# Designing an antibody Fv against the Lishizhenia Rho-binding antiterminator

The target was the Rho-binding antiterminator from Lishizhenia, and the sequence used may represent a single domain of the protein. The site was a helical face mixing charged and hydrophobic side chains, together with neighbouring strands and loops.

Target sequence: MKNVSCEMYDVYERLAMHKTPLRMYLKAAAGERVIEGVLVNFRVLEGVEHGYLENGEHFPLIDILRYEELKAE

Starting Fv: VH: QVQLQQSDAELVKPGASVKISCKASGYSFYFSSMHWAKQKPEQGLEWIGYIRPRNGYTKYNEKFKGKATLTADKSSSTAYMQLNSLTSEDSAVYFCKRWFLYHWGQGTTLTVSS VL: DIQMTQSPASLSVSVGETVTITCRASENIDDDLAWYQQKQGKSPQLLVYAADNLADGVPSRFSGSGSGTQYSLKINSLQSEDFGSYYCQHDGFRLYTFGGGTRLEIK

This is the structural model for those sequences.
């Protein structure tokens, strides 16, 4: 499994710096799963780069297929 | 507790080289780009360049190409900036800065004196 | 290259006054602009990110505004601890240019 490009990582880091709420569509065995939240940190776990949400949930960055920025209500 | 600890002030002669260090703690050094900036007394800040510890990539302000060389040592979580062919114009305070979340080092004063 | 023109270069004001510092970019920077405060002998500290978002712990008398090429930092009811230097910076993916700075002094 490959890590994301440096360019893509910079995009995620910027979204985290700006505390941008996201809807993320992640690869899953039965299609896609949806996670919403703000990326707050990044760590390498066993050679895989993970993004972390404020609630502590985390996942491989490479698993993000696409995302949407959420508007404030 | 993110901390960027820079090396001590330097007094050097024209024509010499110097290597300023920036030791990071309290976060994963691997990810965030480390930026460097120059500030002469009573003057503004100038961006020098950055390094990505992830893969060693550097980008420089054109003004500092050939003057500054940026490196990083992941095993010691330390970024370095080497300044070559020093002149009095290089006398300044130099800062390292973590791009993610805007953490700054305390600054390293460089004095180039004949 | 993107140039950041910051004005005024210096300002002499009294405690309690309202101050506005401006930063003009040579091209659209899409709100990729930060504001910093720097006290004499200290490192800069973030006040505002992404043009109008106040950093954690920064007093509400500070505010950022603007879009496109024109941005401002406003300090309402200036306090004695607000004297020092202020810098804007374009911090987009390609360039990280600082404005020339504004020195804020007690009248």

All structures were modelled, so every effect on binding described here is a prediction and not a measurement. Each step made one or two swaps in the parent, meaning the best design up to that point. Antibody residues are labelled heavy-chain or light-chain and numbered sequentially along each chain, without an antibody numbering scheme.

## The light-chain salt bridges

In step 1, once light-chain D32Q was made, the predicted interaction with the target was undermined. This CDR-L1 aspartate had rested against target R14 and formed a salt bridge with it. The glutamine variant could not be placed reliably on the target, so its contacts were unknown. Glutamine can form hydrogen bonds but has no charge, which suggested that pairing an acid with R14 mattered. The swap was dropped.

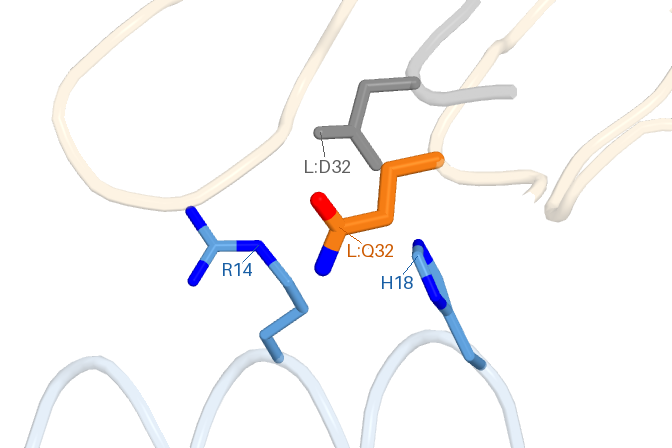
Light-chain D32Q beside target R14 and H18, with the old side chain in gray, the new one in orange and target residues in blue. These views use one predicted model apiece and draw its polar contacts as dashes; the text follows the consensus of the predictions, so the two can differ.

Benchmarked against the parent, the light-chain D56A variant of step 2 ranked about equally for predicted binding. The aspartate, in CDR-L2, had formed a salt bridge with target K19, whereas alanine made no lasting contact. This bridge to a loop residue seemed dispensable, as charge pairs exposed to water often are. The parent was kept.

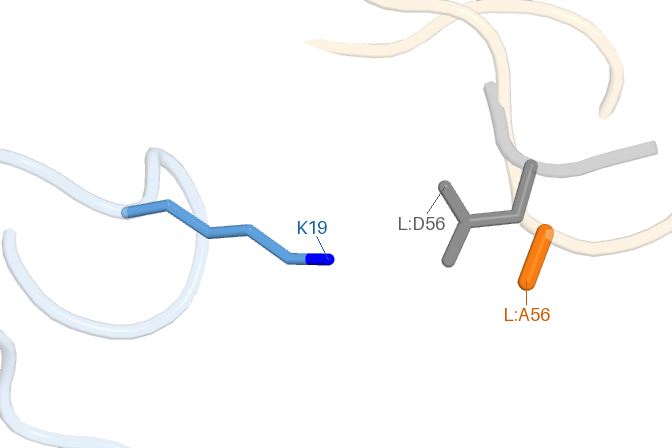
Light-chain D56A beside target K19.

## The helical face

In the presence of heavy-chain F100K, in step 3, modelled binding appeared diminished. The CDR-H3 phenylalanine had lain against target E13, A16 and M17 on the helix and F42 on a strand. With lysine, the model gave no trustworthy arrangement of the complex. Despite the nearby acid E13, this patch was largely nonpolar, and a flexible, charged side chain probably covered it less well than a ring. Phenylalanine stayed.

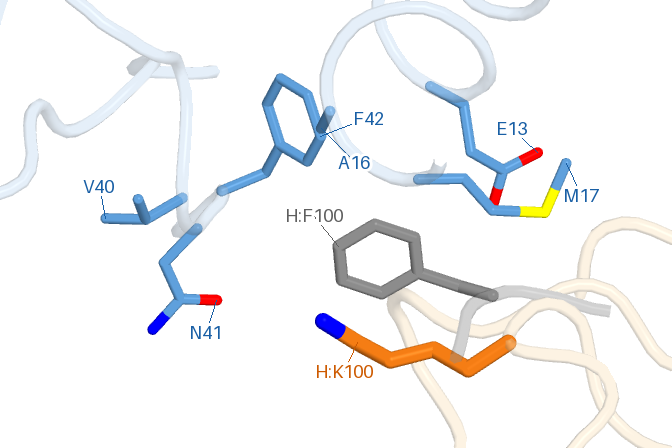
Heavy-chain F100K among target E13, A16, M17 and F42.

Incorporating heavy-chain Y102N and light-chain F93Q in step 4 was predicted to reduce affinity. The CDR-H3 tyrosine had touched target M17, and the CDR-L3 phenylalanine had covered target D10, V11 and R14. The variant's position on the target was uncertain. Both swaps traded an aromatic ring for a smaller polar amide and plausibly gave up packing, but their effects could not be separated. Neither was kept.

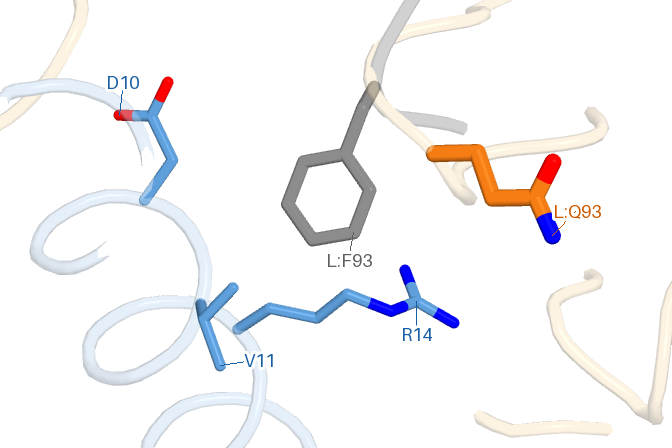
Light-chain F93Q beside target D10, V11 and R14.

Step 5 paired heavy-chain L101I with light-chain D32G, which probably impaired binding, according to the model. The CDR-H3 leucine had only grazed target M17, while the aspartate had held the salt bridge to target R14. No dependable structure emerged. Losing that charge was the likelier cause, given step 1, although the isoleucine or the added flexibility of glycine could have contributed. Both swaps were discarded.

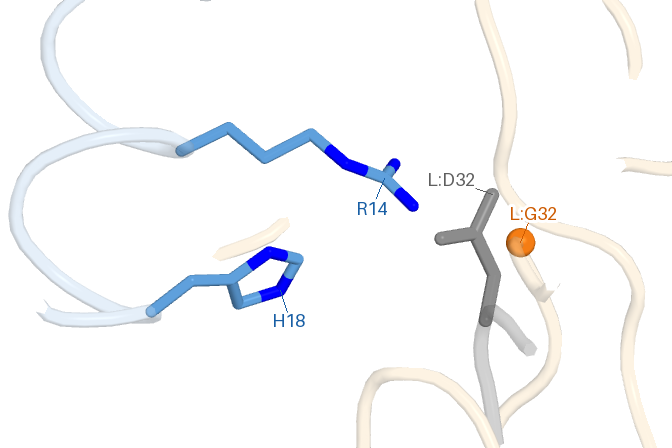
Light-chain D32G beside target R14 and H18.

Once heavy-chain R52M and light-chain D32Q were made in step 6, the computed interaction weakened. The CDR-H2 arginine had leaned on target C6 and formed a salt bridge with D10, so the pair removed the charged partners of both target D10 and R14. The complex could not be modelled with confidence. Since light-chain D32Q had already fared worse alone, this step said little about methionine. The parent stood.

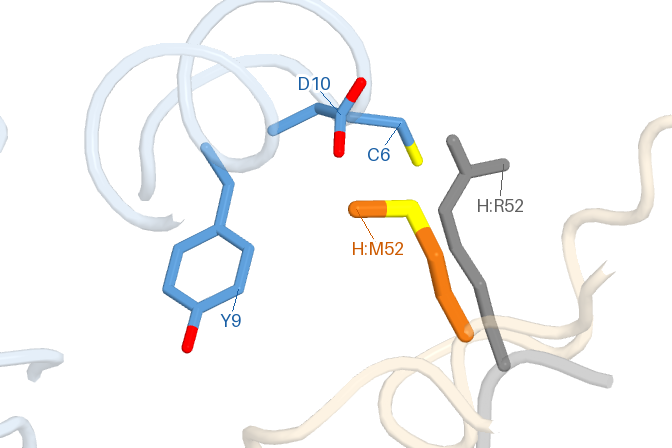
Heavy-chain R52M beside target C6, Y9 and D10.

Compared with the parent, the heavy-chain R52S variant of step 7 ranked lower for predicted binding. It too lacked a reliable placement, but here the loss could be assigned to one position. Serine is short and neutral, so it presumably could neither reach target C6 nor replace the salt bridge to D10. Arginine was retained.

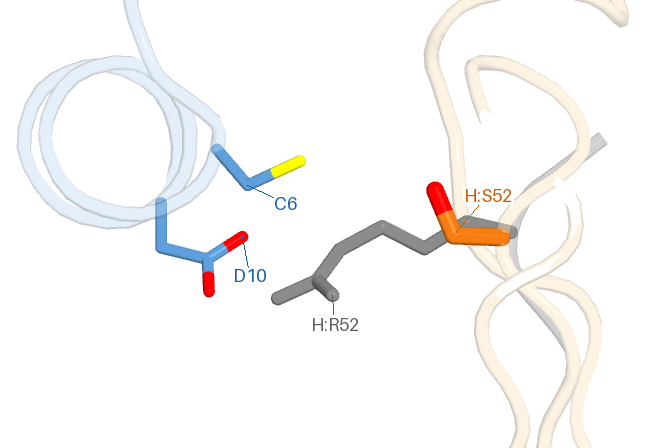
Heavy-chain R52S beside target C6 and D10.

## Around target V44, M17 and V11

With heavy-chain Y30L present in step 8, predicted binding appeared essentially unaffected. The CDR-H1 tyrosine had contacted target V44 and hydrogen-bonded to E49, while leucine found no consistent partner. Elsewhere, light-chain Y49 gained contact with target M17, and heavy-chain F31 lost contact with target F42. The tyrosine's contacts apparently added little, or the shifts offset one another. The swap was not carried forward.

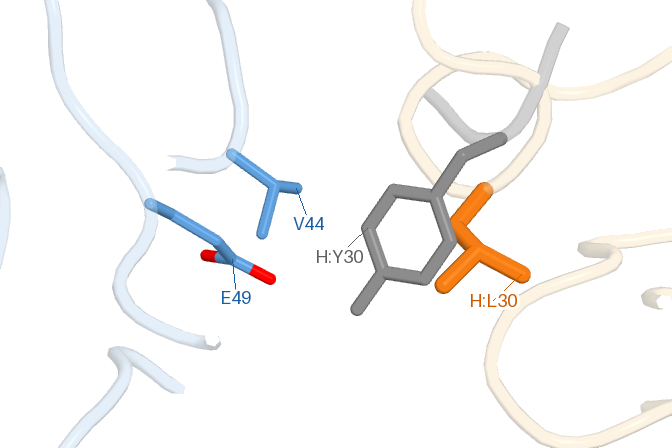
Heavy-chain Y30L beside target V44 and E49.

Introducing heavy-chain Y102R in step 9 reduced the predicted affinity. The tyrosine had sat against target M17, and the arginine variant yielded no convincing complex. Aromatic rings associate well with methionine, and a charged group was probably a poor substitute. That reading also fitted step 4, where this position had become asparagine. Tyrosine stayed.

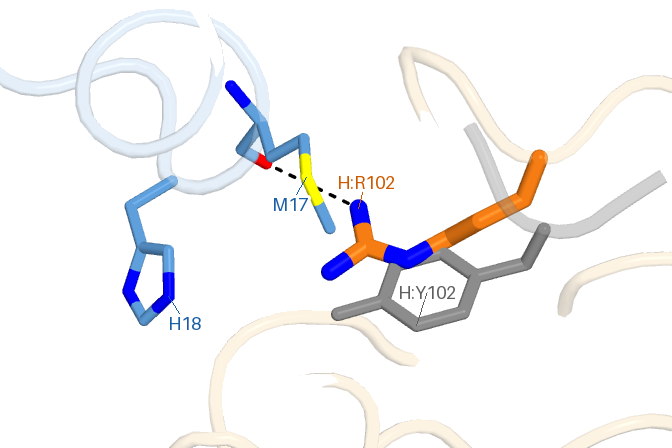
Heavy-chain Y102R beside target M17 and H18.

In step 10, light-chain F93L probably improved binding, as judged by the model. Leucine kept the phenylalanine's contacts with target D10, V11 and R14, and heavy-chain W99 in CDR-H3 now reached target D10 and R14 as well. A smaller side chain that remained hydrophobic, unlike the glutamine of step 4, may have let the tryptophan settle closer to the helix. This variant became the parent.

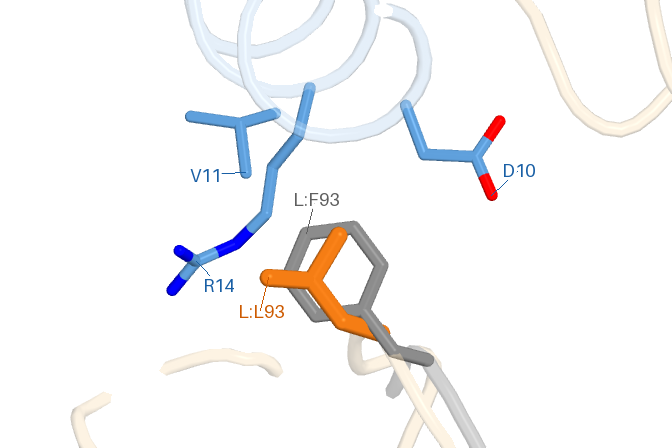
Light-chain F93L beside target D10, V11 and R14.

## The strands and the adjoining helix

Once heavy-chain F31I was made in step 11, the predicted interaction was strengthened. This CDR-H1 position sat between target Y9 on the helix and F42, R43, V44 and E49 on the strands. Isoleucine kept those contacts except R43. Heavy-chain S28 gained a hydrogen bond to the backbone of target V44, heavy-chain F100 reached target N41, and the backbone of light-chain D30 hydrogen-bonded to target R14.

In exchange, heavy-chain Y30 lost its hydrogen bond to target E49, light-chain Y49 left target H18, and light-chain D56 lost its bridge to target K19. The more compact side chain seemed to let the Fv reseat itself, partly at the expense of contacts that steps 2 and 8 had suggested were expendable. The swap joined light-chain F93L in the parent.

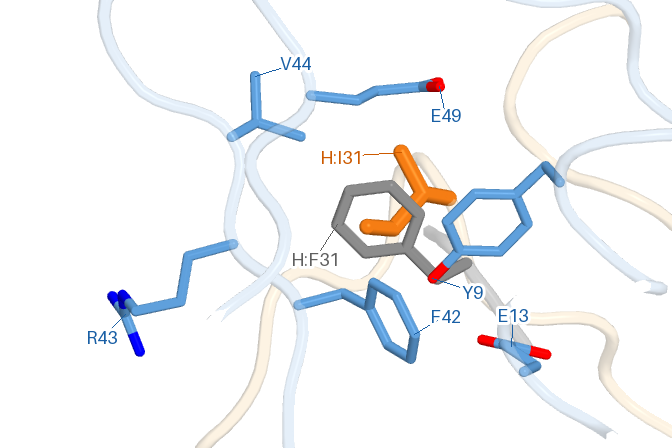
Heavy-chain F31I among target Y9, F42, R43, V44 and E49.

Set against this parent, the step 12 variant with heavy-chain W99R and light-chain N53S ranked about the same for predicted binding. Tryptophan had spanned target D10, E13, R14 and M17. Arginine kept the M17 contact, formed a salt bridge with E13 and hydrogen-bonded to the D10 backbone. In CDR-L2, serine gave up the asparagine's hydrogen bond to the target M17 backbone and its contact with K19. Meanwhile, heavy-chain S32 hydrogen-bonded to target E13, and light-chain Y49 returned to target H18. Gains may have balanced losses, or each swap may have been neutral. Neither was adopted.

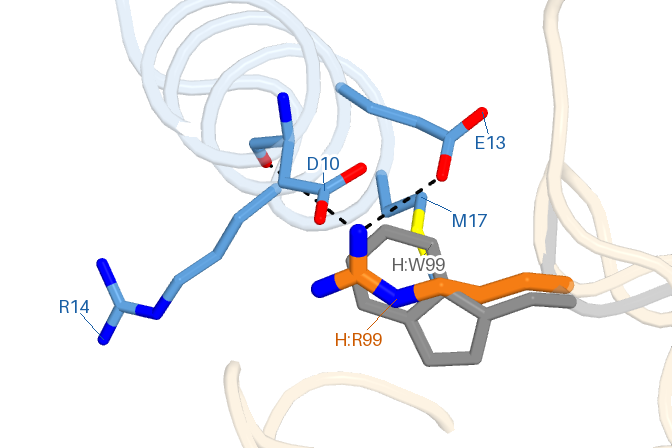
Heavy-chain W99R beside target D10, E13, R14 and M17.

Incorporating heavy-chain S28D and F100I in step 13 was predicted to reduce affinity sharply. In CDR-H1, aspartate lost the serine's hydrogen bond to the target V44 backbone and only brushed F42, R43 and V44. Isoleucine still met target E13, A16, M17 and F42, but not N41. Contacts also disappeared between heavy-chain R54 and target C6, heavy-chain W99 and target D10, and light-chain D30 and target R14. New packing appeared between heavy-chain R54 and target E49, and between light-chain Y49 and target H18. Isoleucine may have filled the ring's space poorly, but the contacts did not fully explain so large a drop, and neither swap was tested alone. Both were dropped.

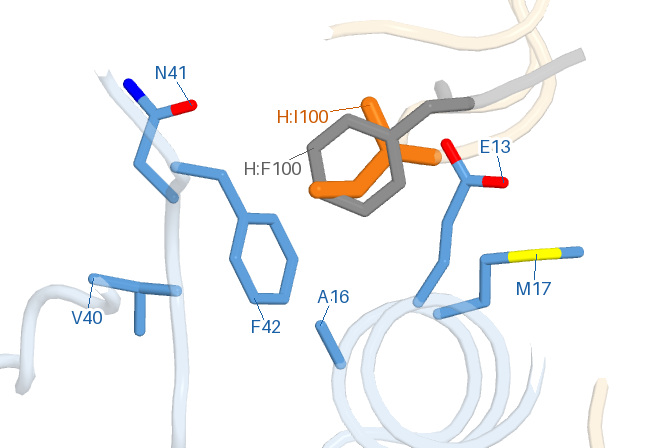
Heavy-chain F100I among target E13, A16, M17, N41 and F42.

In step 14, heavy-chain I31Y probably impaired binding severely, going by the prediction. Isoleucine had nestled among target Y9, F42, V44 and E49, whereas the tyrosine variant could not be positioned with any certainty. Phenylalanine had been accommodated here earlier, so a ring alone was an incomplete explanation. The hydroxyl may have added too much length or polarity for a snug, mostly hydrophobic pocket. The parent was unchanged.

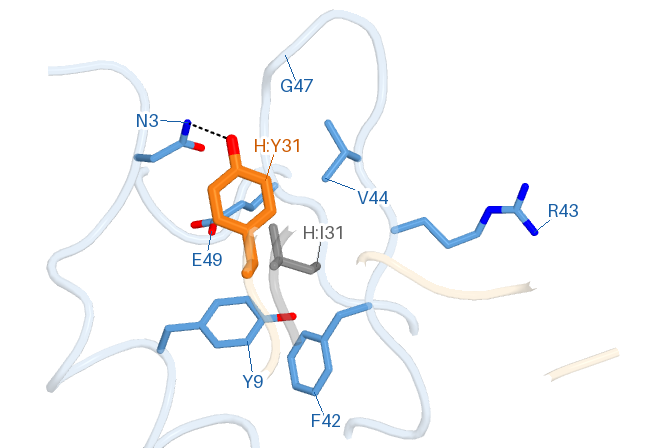
Heavy-chain I31Y among target Y9, F42, R43, V44 and E49.

Once heavy-chain S28D and I31L were made in step 15, the modelled interaction grew stronger. Leucine kept the isoleucine's contacts with target Y9, F42, V44 and E49 and added R43. Aspartate preserved the serine's contact with target V44 and the hydrogen bond to its backbone, and also lay against R43, where opposite charge may have helped although no salt bridge was seen. Heavy-chain S32 hydrogen-bonded to target E13, while heavy-chain F100 lost target N41. Neither swap could be credited alone. Because heavy-chain S28D was tolerated here, F100I became the likelier cause of the drop in step 13. Both swaps from step 15 were kept.

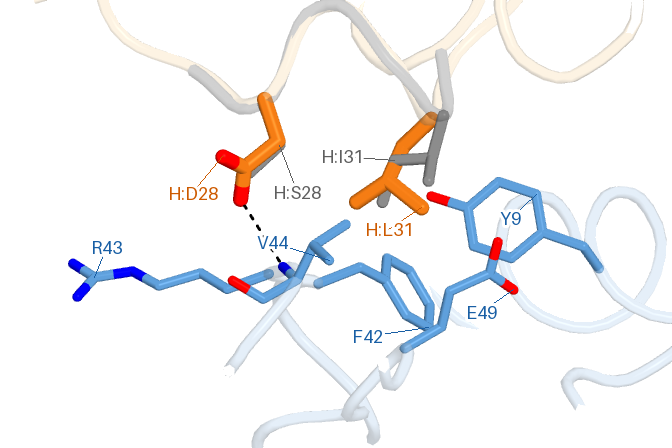
Heavy-chain I31L and S28D beside target Y9, F42, R43, V44 and E49.

## The interface as a whole

The best design came from step 15 and differed from the start by heavy-chain S28D and F31L and light-chain F93L. It ranked far above the starting Fv for predicted binding, and its interface was modelled with confidence.

Final Fv: VH: QVQLQQSDAELVKPGASVKISCKASGYDFYLSSMHWAKQKPEQGLEWIGYIRPRNGYTKYNEKFKGKATLTADKSSSTAYMQLNSLTSEDSAVYFCKRWFLYHWGQGTTLTVSS VL: DIQMTQSPASLSVSVGETVTITCRASENIDDDLAWYQQKQGKSPQLLVYAADNLADGVPSRFSGSGSGTQYSLKINSLQSEDFGSYYCQHDGLRLYTFGGGTRLEIK

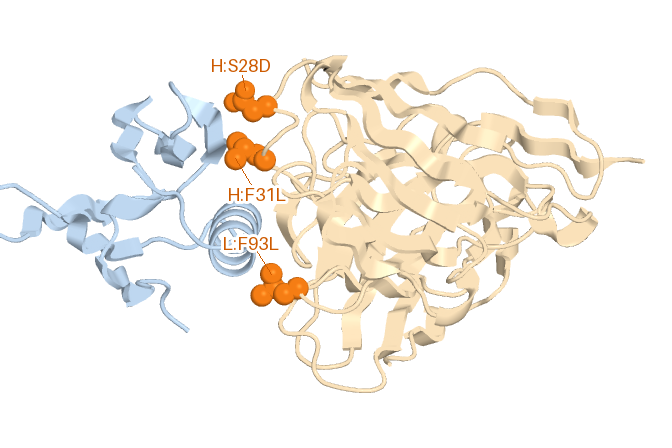
The whole final complex, with the target in pale blue, the Fv in pale orange and side chains that differ from the start as orange spheres.

The predictions favored hydrophobic packing flanked by matched charges. On the helical face, that meant heavy-chain F100 over target A16, M17 and the adjacent F42, heavy-chain Y102 against target M17, and leucine in preference to phenylalanine at light-chain 93. The charges worth preserving were heavy-chain R52 opposite target D10 and light-chain D32 opposite target R14. Toward the strands, the predictions favored a medium-sized aliphatic side chain at heavy-chain 31, with the best result from leucine alongside heavy-chain D28 bonded to the target V44 backbone.

Heavy-chain Y30 and light-chain D56 looked replaceable, and heavy-chain 99 accepted arginine in a paired swap. Heavy-chain S32 and R54 made polar contacts with target E13 and E49, respectively, but were never varied. The changes the predictions disfavored were neutralizing the salt bridges to target D10 and R14, putting positive charge at heavy-chain 100 or 102, and placing tyrosine at heavy-chain 31.